Q: What is the target, and where does the binder sit? These are the starting sequences.

Target: MTTVPPPAPLPPAPPAAGGIDSRSPDRIVADSGERGQRYLAALRVAGIPPTGMDAAEVLYAQGTCEALARGDARSSVLAEFDSVGTAYAQFLPMPADRIAEIYVSTAERTYC

Binder: MYLKNLSEEEREKVMNQIMETILDEHLKAIKKGKYRRPSFVLRAIITLAPHMENKSDKLAEKLEEILSKIQ

Modelled complex:
């Protein structure tokens, strides 16, 4: 079981109707393979602490890469992270827009 | 920076607060008529939240509210 192929830049096959992923958090992280681990580690280096959200963060990376691949403007992708930035700014001494940029740029470097 | 000194209880509280805030921001947008279709961030939260062993009551309520509004 040698290399984990990268998860498709597209979402994993839609598990069912409606776009809700039925995989467990552990399965989502495992499916992301080495690429997911590099992404998660790079987030921590950039200043986003581990908060138990690894599966969600992997899904954010997948969504970021898919949106960019279909031609969405980078500003629209950054806007997806407004809520995440607001949430983490409660705990981090950095502004919400910097947090959003960390999420998008880290995915671009390590996951896309 | 890492949060090495947090107890498991404190980490759980932080995780709940992060998710609560994310859902609140989406609910605010809905209430202001600036509803966004389910973003990939929101979908990630909807995927993760049901698996949390110790969801706060607030998080559970916000999750139900958001799900009822995005149908």
């Amino acid at each position: 079981m040698t290399t984990v192929p990268p998860p498709a830049p597209l979402p994993p096959a839609p598990p069912a109707a409606g776009g809700i992923d039925s995989r467990s958090p552990d399965r989502i992280v495992a499916d992301s393979g080495e690429r997911g681990q590099r992404y998660l580690a790079a987030l921590r280096v950039a200043g986003i602490p581990p908060t138990g959200m690894d599966a969600a963060e992997v899904l954010y990376a997948q969504g970021t890469c898919e949106a960019l691949a279909r031609g969405d403007a980078r500003s629209s992708v950054l806007a997806e992270f407004d809520s995440v930035g607001t949430a983490y700014a409660q705990f981090l001494p950095m502004p919400a827009d910097r947090i959003a940029e960390i999420y998008v740029s880290t995915a671009e470097r390590t996951y896309c | 920076m890492y949060l090495k000194n947090l107890s498991e209880e404190e980490r759980e509280k932080v995780m709940n607060q992060i998710m609560e805030t994310i859902l609140d921001e989406h609910l605010k947008a809905i209430k202001k008529g600036k509803y966004r279709r389910p973003s990939f961030v929101l979908r990630a939260i909807i995927t993760l939240a049901p698996h949390m062993e110790n969801k706060s009551d607030k998080l559970a309520e916000k999750l139900e509210e958001i799900l009822s509004k995005i149908q």

A: The target is a DUF732 domain-containing protein from Nocardiaceae. The binder, a 71-residue minibinder, lays helix 1 across target M53 and the stretch from S83 to F91. Its helix 2 meets target L59, Y60, E80 and F81 and extends to the region from I20 to P25. All structures and binding effects here are predictions, not measurements.

Q: The starting design is the current lead. What do the binder mutations I18E, I22Y and A44D do in trial 1?

A: They are predicted to destabilize the complex severely. No reliable pose emerges, so the new contacts are unknown. Previously, I18 touched target Y88 and F91, I22 touched V84, and A44 touched A56, L59 and Y60. Charge or extra bulk probably suits these nonpolar surfaces poorly.

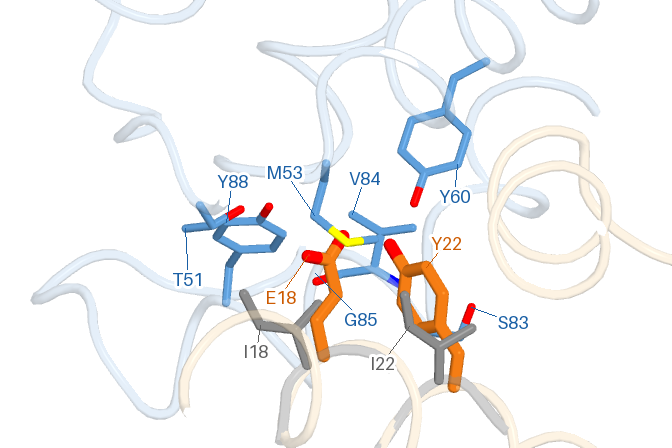
I18E and I22Y overlaid on the earlier pose near target Y88 and V84, with old side chains gray, new ones orange and target residues blue. The close-ups each come from a single predicted structure, whose polar contacts are dashed; the text counts only contacts that most of the models share.

Q: Trial 2 brings I22V, R36K and A44K. How does it fare?

A: It is predicted to bind far worse. V22 still meets target S83 and V84, and loop position 36 has no stable contact either way. K44 loses target A56 and puts a long, charged chain beside L59 and Y60, making it the likeliest cause.

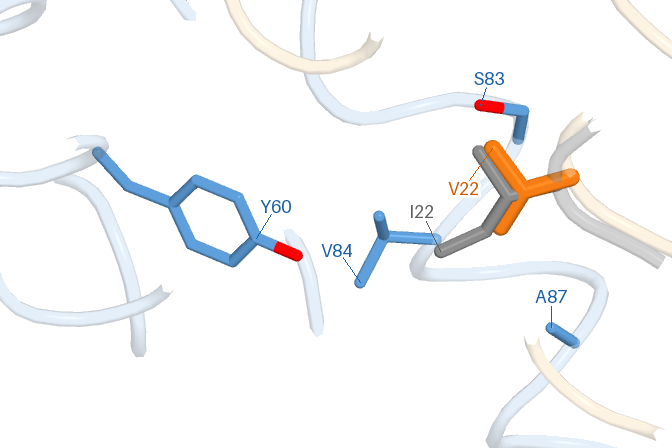
I22V beside target S83, V84 and A87.

Q: What about M1N, M15L and Y35E in trial 3?

A: This set is computed to be favorable and becomes the current lead. In helix 1, L15 keeps a hydrophobic contact with target M53 while giving up G52. Loop positions 1 and 35 make no lasting target contact, and binder R43 now reaches target G19. These small shifts do not clearly explain the gain.

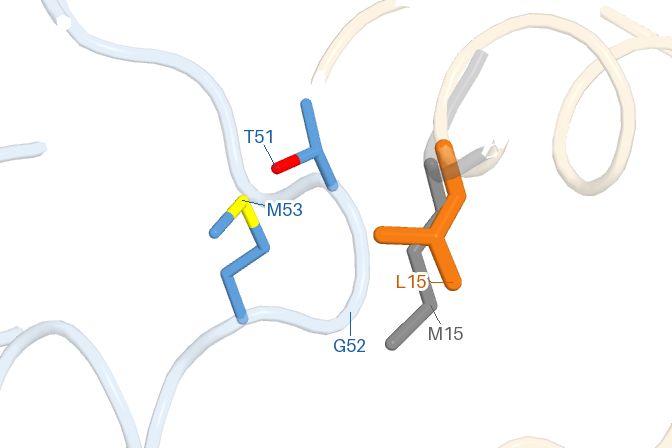
M15L near target T51, G52 and M53.

Q: How do I18L, T47A and H51G compare in trial 4?

A: Together they are predicted to be deleterious. L18 keeps isoleucine's partners and adds target A87. In helix 2, however, A47 no longer reaches target L59, and G51 loses S24 and P25. The lost surface may be the cost, along with glycine's tendency to loosen a helix.

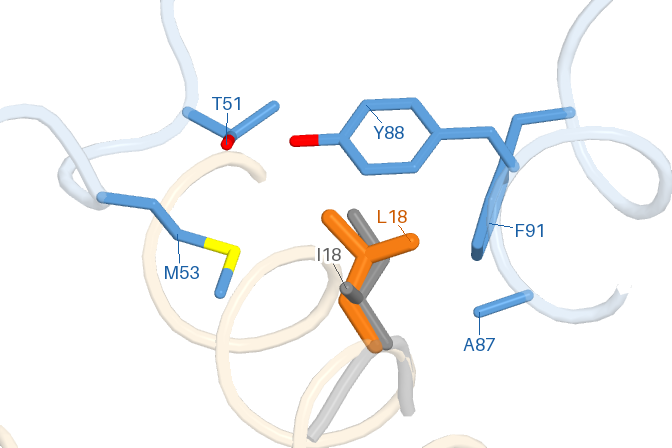
I18L among target T51, M53, A87, Y88 and F91.

Q: And trial 5, with L3M, V14Q and R43A?

A: The effect is predicted to be neutral, so the current lead stays. M3 keeps target P49 and trades F91 for P50 and T51. Q14 touches target F91 as valine did, and A43 exchanges target G19 for P15. These peripheral positions seem to have some latitude.

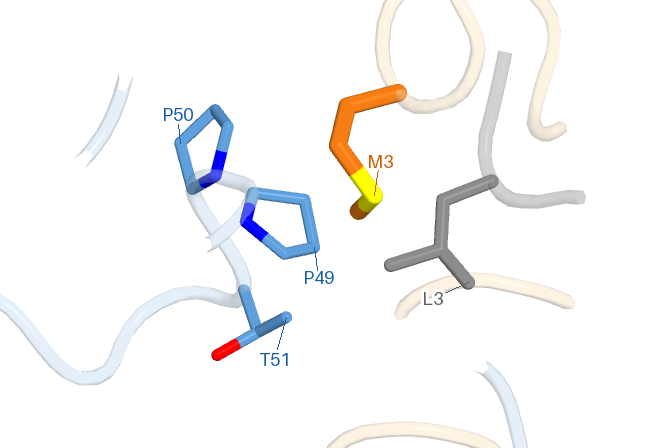
L3M near target P49, P50 and T51, with the old binder overlaid on the new pose.

Q: What comes of L15T, E25H and I46W in trial 6?

A: They are computed to be highly unfavorable. T15 stays at target M53 and adds a hydrogen bond to the T51 backbone, while H25 swaps target T86 for D82. W46 loses isoleucine's contact with target I20, so the larger side chain apparently finds no fit. Any of the three could contribute.

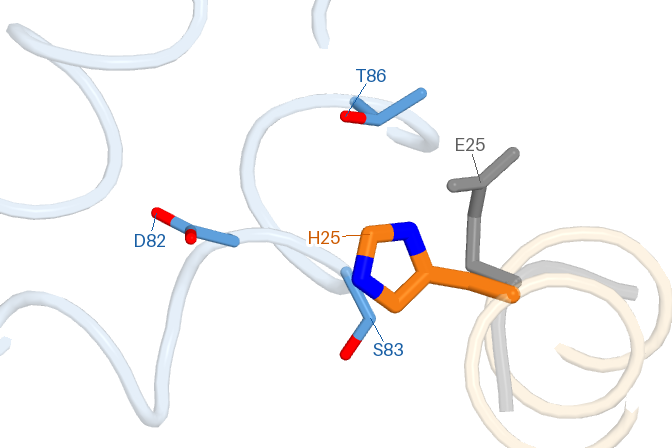
E25H beside target D82, S83 and T86.

Q: Trial 7 has L3V, M19F and T21L. What is the result?

A: The variant is predicted to bind worse. V3 shifts from target P49 and F91 to P50, and F19 keeps M53. L21 gains target F91 but loses T86 and, lacking threonine's hydroxyl, the hydrogen bond to Q90. That missing bond may be part of the penalty.

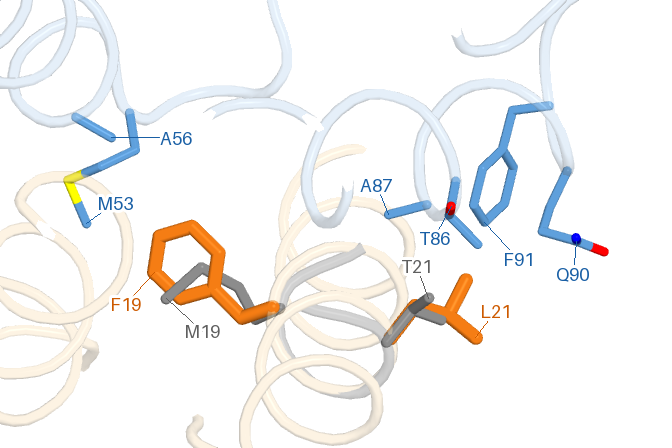
T21L and M19F near target A87, Q90, F91 and M53.

Q: What do H26F, S39N and H51L do in trial 8?

A: A large destabilization of the complex is predicted. F26 rests against target S83 and V84 but cannot make histidine's hydrogen bond to S83. In the loop, N39 bonds to the backbone of target E80, a residue serine also bonded to. L51 leaves target S24 and P25 and only grazes G52. Neither hydrophobic replacement seems to do histidine's job.

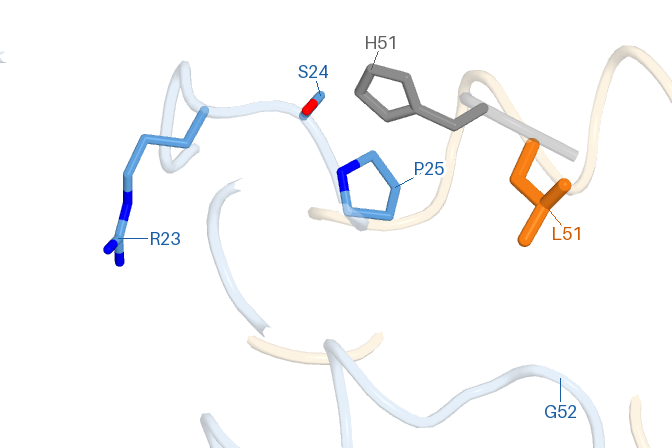
H51L near target S24, P25 and G52.

Q: How does trial 9 turn out, with Y2S, L15F and L48H?

A: It is predicted to be strongly deleterious. S2 loses tyrosine's contacts with target F91 and P93. F15 adds target T51, while binder I18 loses both T51 and M53, possibly through crowding. H48 hydrogen-bonds to the backbone of target A56, but it places a polar ring against nonpolar P25 and M53, where leucine probably fits better.

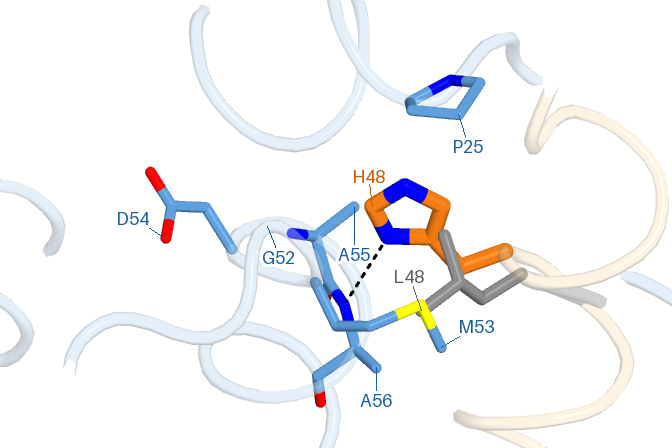
L48H among target P25, M53, A55 and A56.

Q: What about M19A, H26N and F40P in trial 10?

A: This variant is predicted to bind much worse. A19 falls short of target M53, though N26 preserves the hydrogen bond to S83. F40 lay among target Y60, G63, T64, E80 and F81, whereas proline keeps only G63 and E80. Proline also lacks the backbone NH for a hydrogen bond to E80. Emptying this pocket is probably costly.

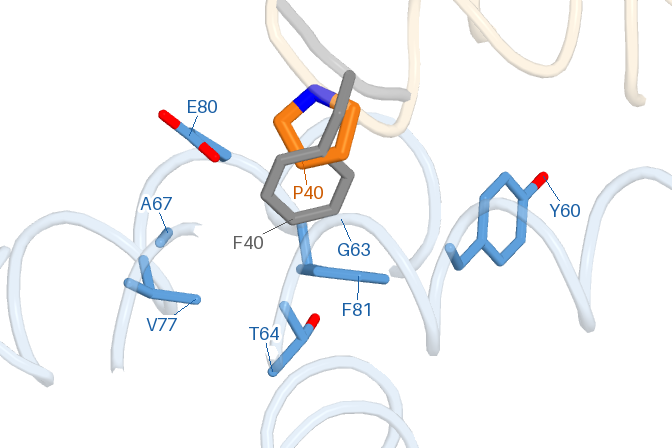
F40P among target Y60, G63, T64, E80 and F81.

Q: In trial 11 the mutations are Y2F, I18K and L48T. What happens?

A: The combination is computed to be unfavorable. F2 loses target P93 and merely brushes F91. K18 hydrogen-bonds to target T51 and still lies along Y88 and F91, perhaps using its carbon chain, but it loses M53. T48 gives up target P25 and M53, touching just A55 and A56. Thinner hydrophobic coverage is a plausible cause.

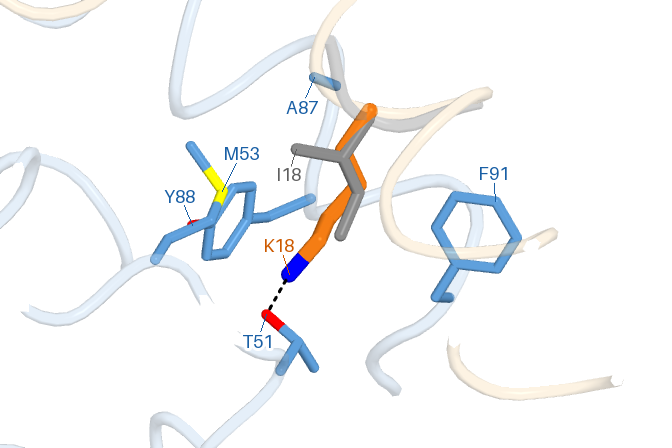
I18K near target T51, Y88 and F91.

Q: How do F40V, R43A and I45K fare in trial 12?

A: They are predicted to destabilize the complex greatly. V40 keeps most of phenylalanine's partners but loses target T64, and A43 loses G19. I45 only skimmed the target, while K45 hydrogen-bonds to its Y60. Binder R37 also gains salt bridges to target D72 and E80. These polar gains may not repay a less well filled pocket and a charge near nonpolar surface.

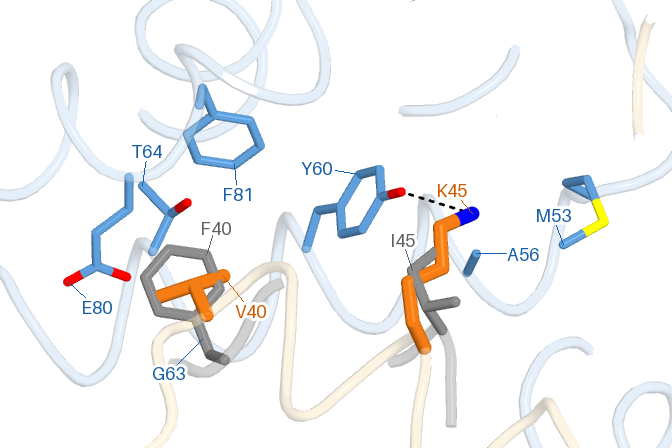
F40V and I45K near target Y60, T64, E80 and F81.

Q: What is the outcome of V14M, I18A and T21L in trial 13?

A: A strongly deleterious effect is predicted. M14 adds target P49, but A18 keeps only Y88, losing T51, M53 and F91. L21 again gives up the hydrogen bond to target Q90. Helix 1 appears to need more bulk at position 18.

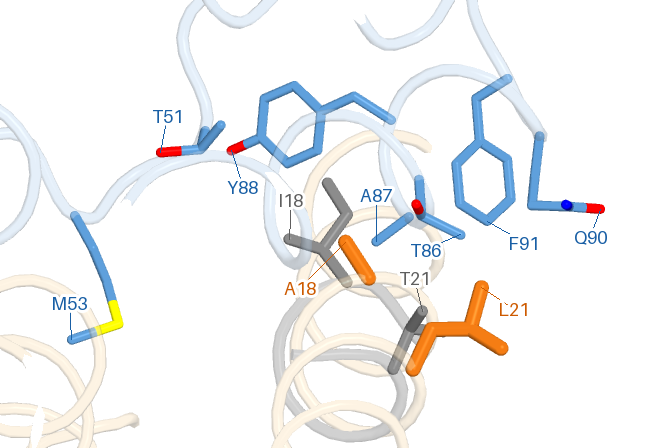
I18A and T21L near target T51, Y88, Q90 and F91.

Q: And L15K, I18L and H51G in trial 14?

A: The design is predicted to bind far worse. K15 hydrogen-bonds to the backbone of target G52 but brings a charge beside M53. L18 trades target M53 for A87, and G51 again loses S24 and P25. Trial 4 shared those last two mutations and suffered less, which casts suspicion on the lysine.

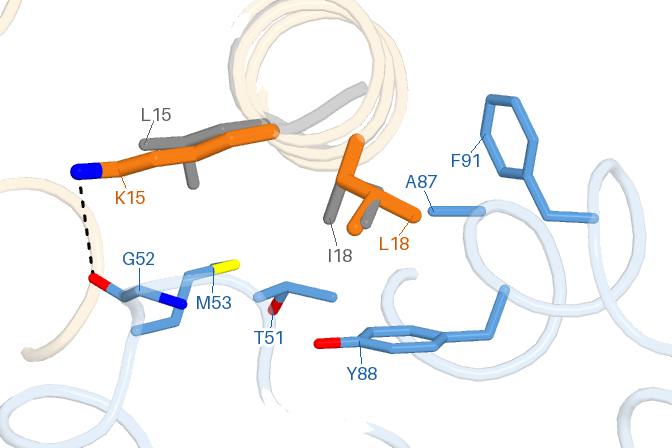
I18L and L15K near target G52, M53, Y88 and F91.

Q: What do Q17K, R43K and K69L do in trial 15?

A: They are predicted to stabilize the complex, and this design becomes the current lead. K17 lies against target Q90 and F91 without glutamine's hydrogen bond to Q90. K43 moves from target G19 to I20, and L69, in helix 3, has no persistent target contact. Binder F40 even loses its backbone bond to target E80, so the contacts offer no clear explanation.

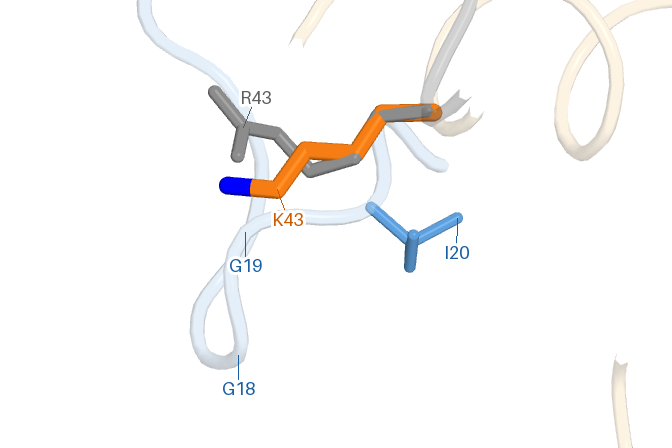
R43K beside target G19 and I20.

Q: How does trial 16 compare, with E25R, A44V and I45L?

A: It is computed to be very unfavorable. R25 adds a salt bridge to target D82, and L45, like isoleucine, hardly reaches the target. V44 keeps target A56, L59 and Y60, but binder K43 loses target I20, and binder T47 loses L59 and its bond to the D21 backbone. Valine may push helix 2 outward, consistent with the poor results whenever A44 is enlarged.

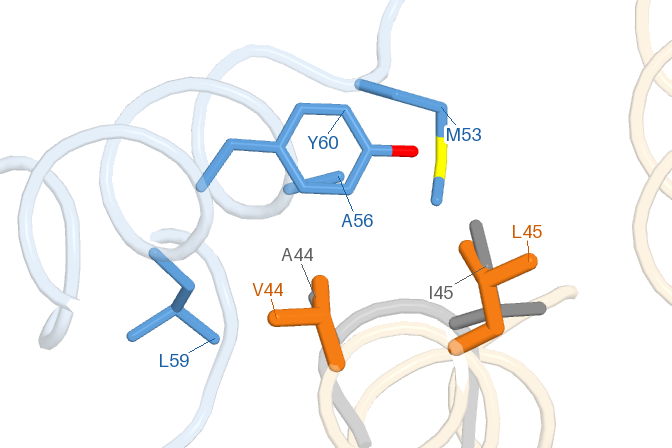
A44V and I45L near target A56, L59 and Y60.

Q: What about R11K, E12I and I18L in trial 17?

A: The set is predicted to be neutral, leaving the current lead in place. Positions 11 and 12 of helix 1 have no stable target contact before or after. L18 retains target T51, Y88 and F91 and adds A87, so a hydrophobic residue of similar size appears acceptable.

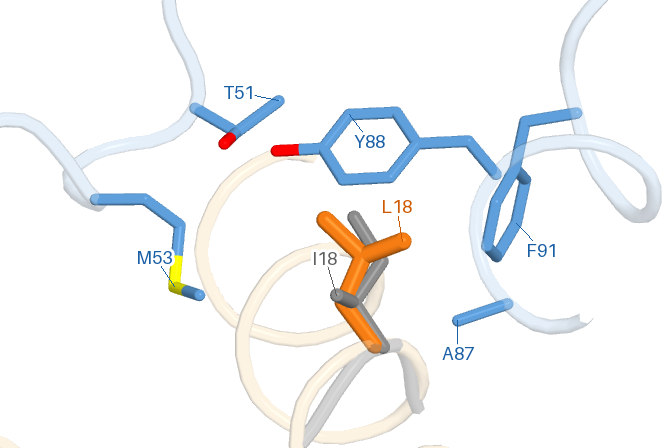
I18L beside target T51, A87, Y88 and F91.

Q: Trial 18 applies I18L, T47A and H51G to the current lead. What happens?

A: As in trial 4, the variant is predicted to bind worse. L18 again adds target A87. A47 loses target L59 and the hydrogen bond to the D21 backbone, and G51 loses S24 and P25. Since I18L appeared tolerated in trial 17, the helix 2 mutations are the likelier cause, though their effects cannot be separated.

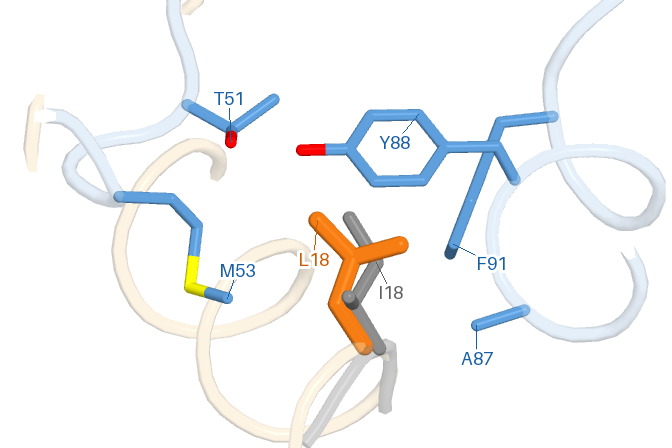
I18L against target T51, Y88 and F91.

Q: Which design is best overall?

A: The one from trial 15, which is predicted to bind better than the start and has a confidently modelled interface. It carries M1N, M15L and Y35E, together with Q17K, R43K and K69L.

Final binder: NYLKNLSEEEREKVLNKIMETILDEHLKAIKKGKERRPSFVLKAIITLAPHMENKSDKLAEKLEEILSLIQ

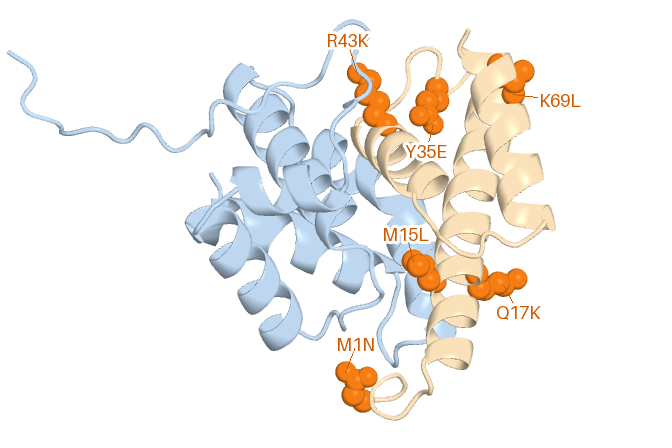
The final complex, with the target pale blue, the binder pale orange and side chains that differ from the start as orange spheres.

Q: What does this target want from a binder?

A: Mutations came in groups, so lessons about single positions are inferences. On helix 1, the predictions favor leucine at 15 against target M53, isoleucine or leucine at 18 against Y88 and F91, and isoleucine at 22 against V84. They also favor keeping binder T21 and H26, which hydrogen-bond to target Q90 and S83.

On helix 2, they favor phenylalanine at 40 between target Y60 and F81, and a small alanine at 44 against A56 and L59. Binder I46, T47, L48 and H51 are worth keeping to cover target I20, D21, S24 and P25.

The predictions disfavor charge at 15, 18 or 44, added bulk at 44, and smaller side chains at 18 or 40. New hydrogen bonds and salt bridges do not appear to make up for disturbing this close hydrophobic fit.